Q: The target is UDP-N-acetylmuramate--L-alanine ligase from Candidatus Oscillibacter excrementigallinarum, possibly just one domain of it: MAKELPYKRVVLAFQPHTYSRTAKLFDRFVEELKLADAAIVAEIYAARETNTIGISSGDLCKKVPGSVYCSNLEQVTDRLRAIAQPGDLVLTVGAGDIYRAGEALLKE

The starting binder is a nanobody: QVQLVESGGGLVQAGGSLRLSCTASGRTSSIIMVAWFRQAPGKERDRVSAILILMGGTWYHDSVKGRFTISRDNAKNTVYLQMNSLKPEDTAVYYCAAKEKGRGISEEDFDYWGQGTQVTVSS

Here is the predicted structure of the unmutated complex.
Amino acid sequence: MAKELPYKRVVLAFQPHTYSRTAKLFDRFVEELKLADAAIVAEIYAARETNTIGISSGDLCKKVPGSVYCSNLEQVTDRLRAIAQPGDLVLTVGAGDIYRAGEALLKE
Amino acid sequence: QVQLVESGGGLVQAGGSLRLSCTASGRTSSIIMVAWFRQAPGKERDRVSAILILMGGTWYHDSVKGRFTISRDNAKNTVYLQMNSLKPEDTAVYYCAAKEKGRGISEEDFDYWGQGTQVTVSS
């Protein structure tokens, strides 16, 4: 362990769940996203909600310099493949599809 | 400020299980991440696992993946590390640590540390 290469950076891929929860927790999500060296934020998973608030994951990205907005999970996968490097600590939070993107990177 | 107290360590046979707890007190609302570190005698302190308090995202070192599970109970201000299928090489003092903000998950990136709890796995 002491002789292993250190992690280069933290990569975080996040899909918020529901518009109302994202609005309520907005500032706290921003602070957690800022932990990452690279943050990829997928569009809010609506579940059964209608977006009467008018909020999007783009709003989160505006508050997190260097973050990347993705409109769907396929774009998240493509972005992770484009930026991931050996030794990156990859954190994925969201539905199973975003988790699979993180698993694919672990095999590289 | 934040104080962290670990508990749940002990002596267990290889293949056994232990559940560590890290209870936080003080101004805990500012904490964004809690991590477990461990240090075996004569070795540097290693990262074991981490959890994002709000988002719930988790990370595990490869040596414990599939055997250890980190979780949180925000109502109790407690983070747990469930350790299953323990091996002699898991023997160490385990520390919980918390951070308020900033990048990175190295030792120096964590603001608050517990006193540690001993885990000993006999063959």

Where does it sit?

A: It is modelled against a hydrophobic patch formed by the target's strand residues V10, L12, F14, L89, L91 and V93 and helix residues F29, L33 and L35, with charged R28, E32 and D37 nearby. The binder's CDR2 makes most of the contacts, helped by CDR1 and CDR3. Numbering runs sequentially along each chain, without an antibody scheme. All structures and outcomes here are computed predictions, plausible but not verified by measurement.

Q: With that design as the parent, how does I53->V + M55->L + I105->F fare?

A: This mutant comes out far behind in the prediction, with no reliable placement on the target. In the parent's CDR2, M55 nestles among target L12, F14, F29, E32, L33 and V93, while I53 only grazes target E32. In CDR3, I105 rests on target V10 and L89. Branched leucine may fit less well than flexible methionine, or phenylalanine may crowd the strands, but the effects cannot be separated.

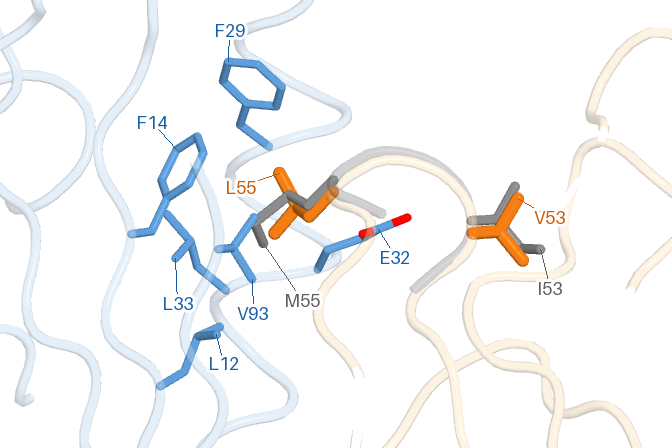
Binder M55->L and I53->V near target L12, F14, F29 and E32, with old side chains gray, new ones orange and target residues blue. In every panel, a dashed line is a polar contact in that particular model; the text counts only contacts that most of the models share.

Q: What about G102->F, in CDR3?

A: It falls far behind the parent. The glycine only brushes target L35, so a ring might seem a way to add hydrophobic contact, yet the mutant has no convincing pose. The loop may need glycine's small size or backbone freedom.

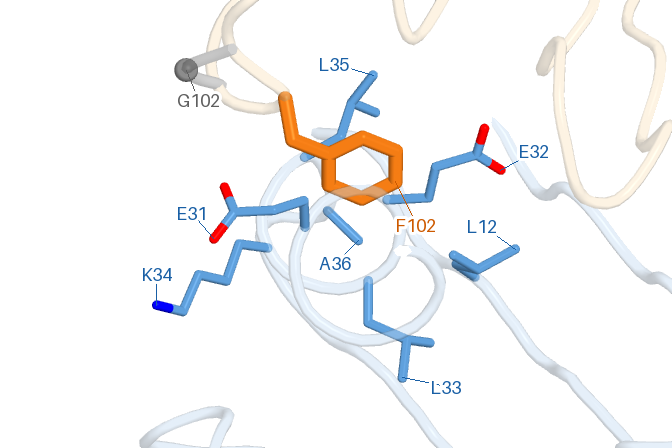
Binder G102->F, overlaid on the parent's pose, with target residues including K34, L35 and A36.

Q: And its neighbour, R103->V?

A: The prediction puts it far behind. The parent's arginine forms a salt bridge with target D37, in a loop beside the patch. With valine, the binding arrangement becomes uncertain, suggesting that this polar edge needs a long or positively charged side chain.

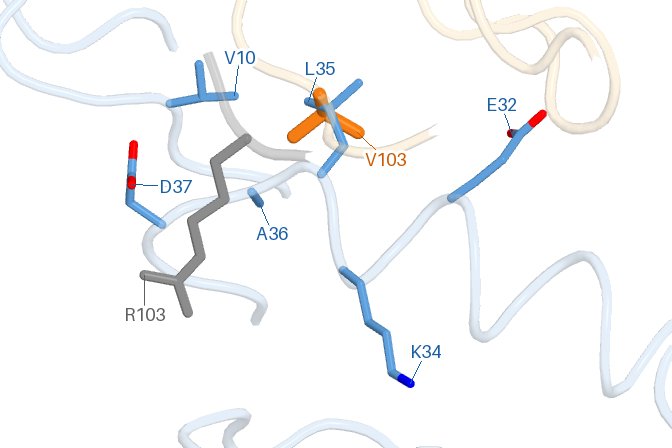
Binder R103->V, overlaid on the parent's pose, near target K34, L35, A36 and D37.

Q: What does G102->I do?

A: It also comes out far behind. Isoleucine is smaller than phenylalanine, but no dependable contact replaces glycine's light touch on target L35. Branching next to the backbone may restrict the shapes CDR3 can take.

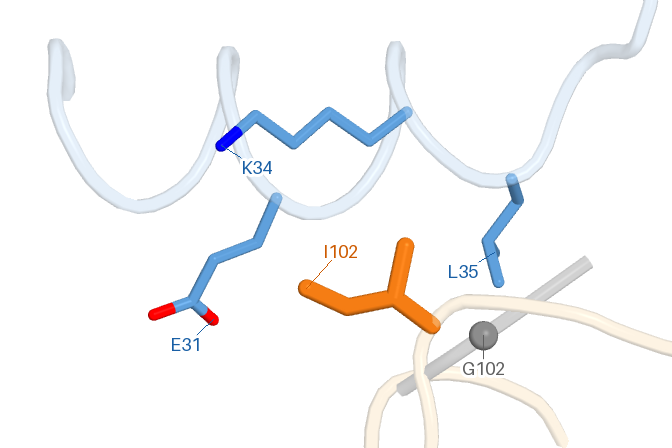
Binder G102->I with target E31, K34 and L35.

Q: How about I32->Y, in CDR1?

A: This one lands behind the parent, though by less than the previous mutants. The binder's isoleucine lies against E32 and L35 on the target's helix. Tyrosine's larger, flatter side chain may suit that space poorly, although there is no trustworthy pose to show it.

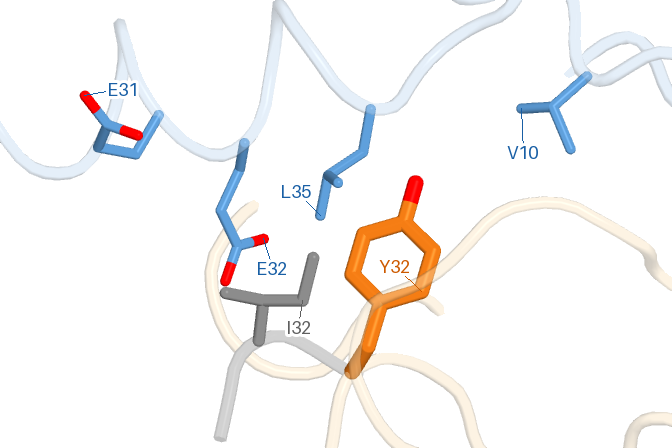
Binder I32->Y with target V10, E31, E32 and L35.

Q: What happens with M55->F + G102->M?

A: The pair trails far behind in the prediction and cannot be placed with confidence. A rigid ring replaces the methionine lodged between the target's helix and strands, while a long side chain replaces the glycine beside target L35. Either could be responsible.

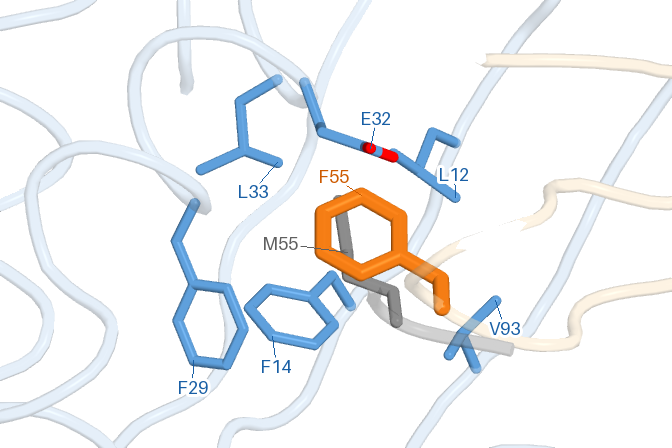
Binder M55->F among target L12, F14, F29, L33 and V93.

Q: And G102->T?

A: Far behind again, with no clear binding position. Threonine is fairly small and polar, so the trouble near target L35 seems to go beyond large, greasy side chains. A need for glycine's backbone flexibility would fit all three single substitutions, though the contacts do not establish that.

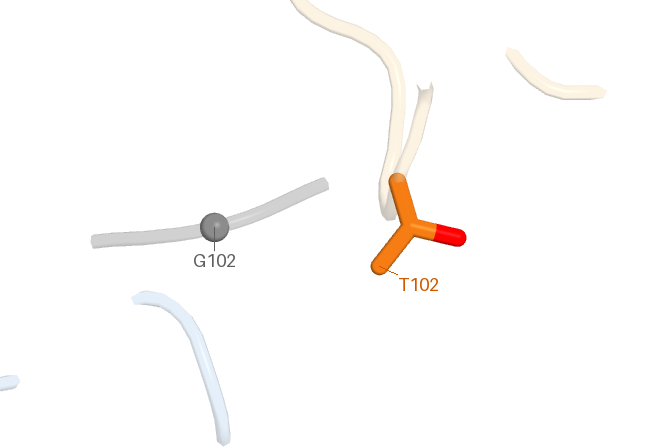
Binder G102->T, overlaid on the parent's pose, with no target residue near enough to draw.

Q: Where does L52->A + M55->Y + I105->V stand?

A: It comes out far behind. The parent's L52, in CDR2, leans on target L12 and E32, and its I105 covers target V10 and L89. Shortening both probably sacrifices packing, while tyrosine brings bulk and a hydroxyl to a largely nonpolar pocket. The mutant's pose is unresolved, and no one substitution can be blamed.

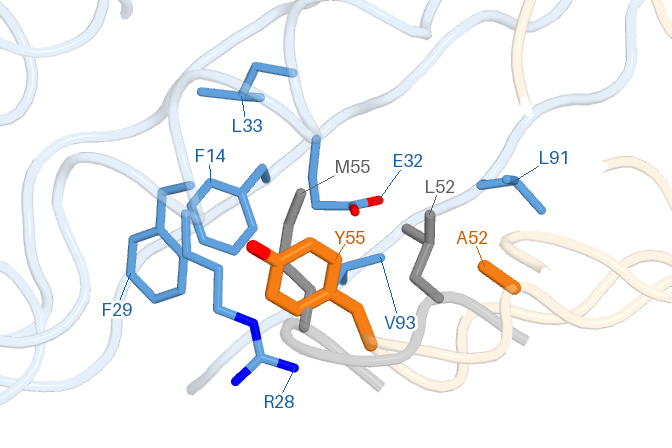
Binder M55->Y and L52->A near target F14, F29, E32, L91 and V93.

Q: What of I32->F + M55->L + R103->K?

A: The prediction leaves it far behind, so the starting design remains the parent. Each substitution keeps its hydrophobic or positive character, but together they reshape the side chains facing target L35, the pocket around target F14, and target D37. No credible pose emerges, so preserving chemical class is apparently not enough.

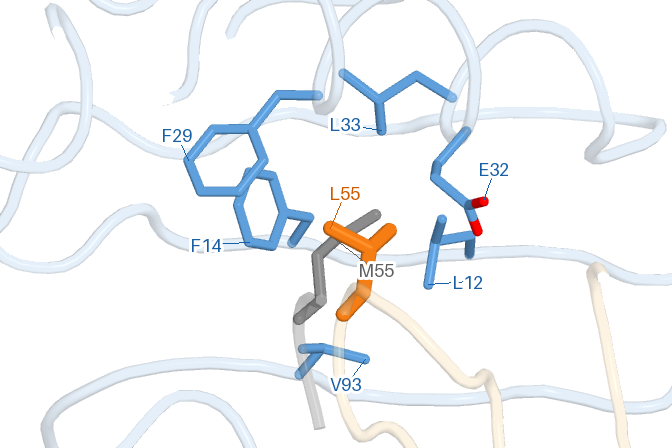
Binder M55->L among target L12, F14, F29, L33 and V93.

Q: How does R103->K + S106->R + E107->V do, all in CDR3?

A: It comes out ahead and becomes the new parent. The binder's K103 gives up arginine's salt bridge and only skims target K34, L35, A36 and D37, and binder M55 loses its packing on target L12. However, R106 now lies against target Y7, where serine had no lasting contact. Arginine's long chain and flat charged tip suit an aromatic neighbour.

Binder position 107 makes no steady contact before or after, so any effect there may come through charge or loop shape. The gain belongs to the combination, and all three substitutions carry forward.

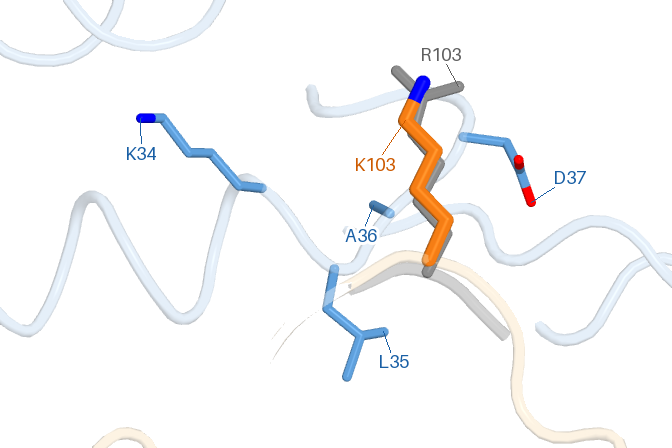
Binder R103->K beside target K34, L35, A36 and D37.

Q: On that parent, what does L52->W + G102->D + I105->F give?

A: A mutant that ends up far behind in the prediction, without a well-defined pose. Binder L52 and I105 already meet the target's strands, at L12 and at V10 and L89 respectively, so large rings may overfill those spaces. Losing the binder's G102 could also account for the result.

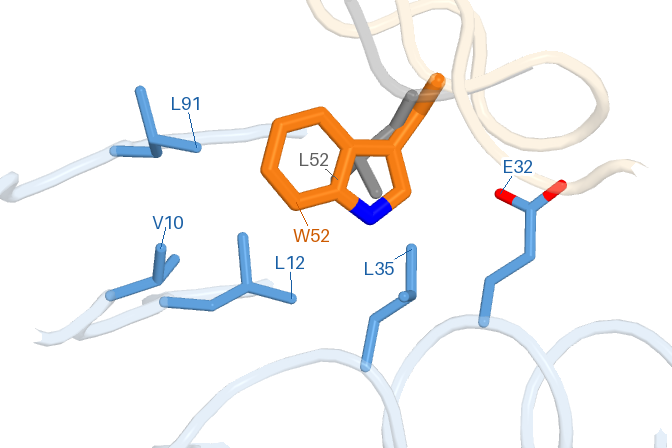
Binder L52->W with target V10, L12, E32, L35 and L91.

Q: And L54->N + M55->F + G104->R?

A: That combination comes out far behind too. The parent's L54, in CDR2, covers target L25, R28, F29 and E32, its M55 fills the adjoining pocket, and its G104, in CDR3, just reaches target Y7, V10 and L35. Phenylalanine or arginine may lack room, and asparagine removes nonpolar surface. With three changes and no reliable pose, the cause stays open.

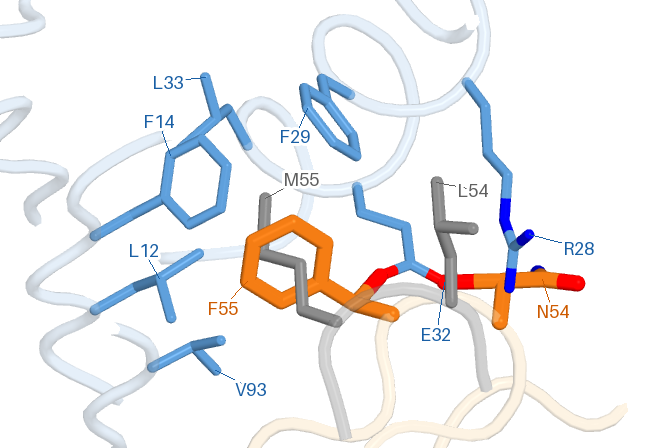
Binder M55->F and L54->N near target F14, R28, F29 and E32.

Q: What about I32->L + I53->M + G102->Y?

A: It drops far behind the parent, and its placement is uncertain. Leucine alters the shape that binder I32 presents to target E32 and L35. Binder I53 hydrogen-bonds to target E32 through its backbone, which methionine could in principle still do. Earlier mutants make the loss of G102 a suspect, but it is not isolated here.

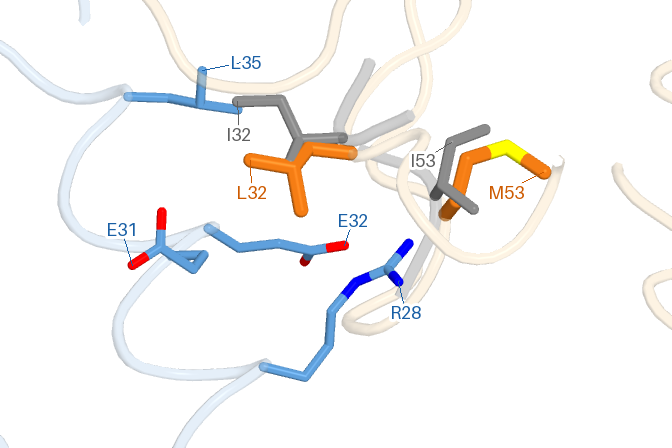
Binder I32->L and I53->M with target R28, E31, E32 and L35.

Q: How does R106->L compare?

A: It comes out far behind in the prediction. The binder's arginine rests against target Y7, whereas leucine loses that contact and merely grazes target K3. This single substitution shows that R106 matters to the parent, probably because its reach, flat tip or charge offers something a shorter hydrophobic chain cannot.

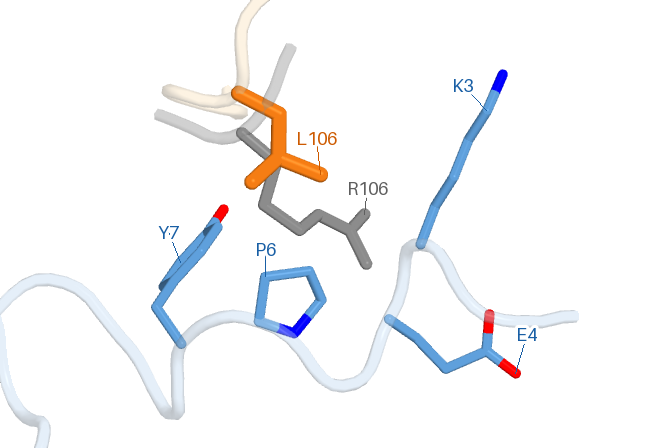
Binder R106->L with target K3, E4, P6 and Y7.

Q: What happens with S29->G + E108->S?

A: The pair moves ahead in the prediction, and both substitutions enter the parent. Neither original residue has a persistent target contact. Now G29, in CDR1, lightly touches target R28, and S108, in CDR3, hydrogen-bonds to target E4 through both backbone and side chain. The binder's framework joins in: F37 and R47 settle against target L5, and R47 hydrogen-bonds to the backbone of target P6.

Replacing glutamate with a hydroxyl donor may relieve repulsion from target E4 and let the target's N-terminal segment approach, though neither substitution is assessed alone.

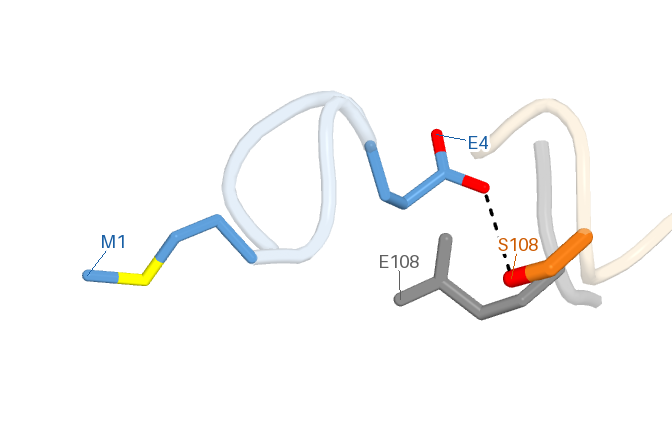
Binder E108->S with target M1 and E4.

Q: And L54->S?

A: It comes out ahead and is kept. Leucine lies across target L25, R28, F29 and E32, with a backbone hydrogen bond to E32. Serine retains that bond and the F29 contact, adds side-chain hydrogen bonds to target R28 and E32, and gains a backbone bond to target R21. Binder M55 also regains its packing against target L12.

A small polar residue seems to suit this charged rim and may let CDR2 seat more closely. The earlier mutant containing L54->N carries two other changes, so it does not rule out polarity here.

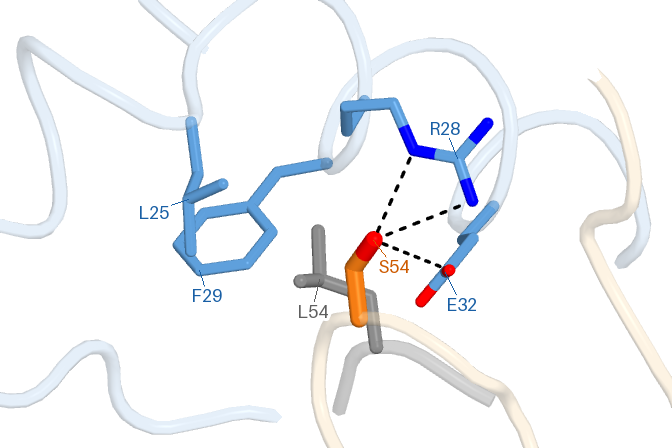
Binder L54->S with target L25, R28, F29 and E32.

Q: Which design is best overall?

A: The one carrying S29->G + L54->S + R103->K + S106->R + E107->V + E108->S, which comes out far ahead of the start and has a confidently predicted interface: QVQLVESGGGLVQAGGSLRLSCTASGRTGSIIMVAWFRQAPGKERDRVSAILISMGGTWYHDSVKGRFTISRDNAKNTVYLQMNSLKPEDTAVYYCAAKEKGKGIRVSDFDYWGQGTQVTVSS

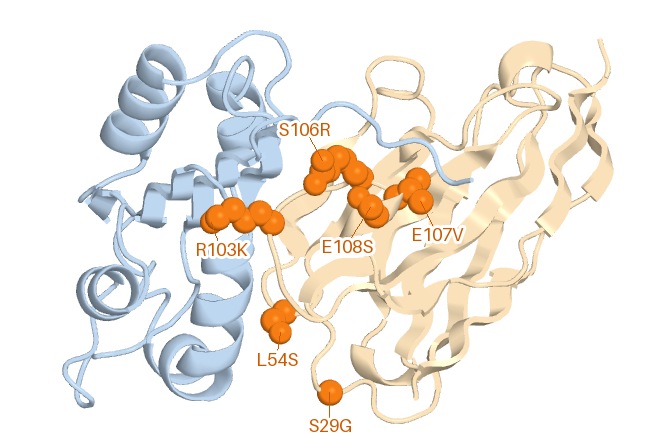
The whole final complex, with the target pale blue, the binder pale orange and side chains that differ from the start as orange spheres.

Q: What does this target want from a binder?

A: The predictions favor a closely fitted hydrophobic centre. Binder M55 occupies the pocket lined by target L12, F14, F29, L33 and V93. The binder's L52, W59 and I105 cover the strands, while its I32 and M33 meet target L35.

Around that centre, they favor polar side chains of the right length. Serine at binder position 54 bonds to target R28 and E32, and serine at 108 to target E4. A long positive residue suits binder position 103, where the final lysine bonds to the backbone of target K34 and A36. Arginine at 106 lies along target E4 through Y7.

They argue against replacing binder G102, or putting valine at 103, leucine at 106 or tyrosine at 32. Every mutant that alters binder L52, M55 or I105 also falls behind, though always with several substitutions at once. Overall, the predictions favor preserving the centre, avoiding extra aromatic bulk and refining the contacts at the rim.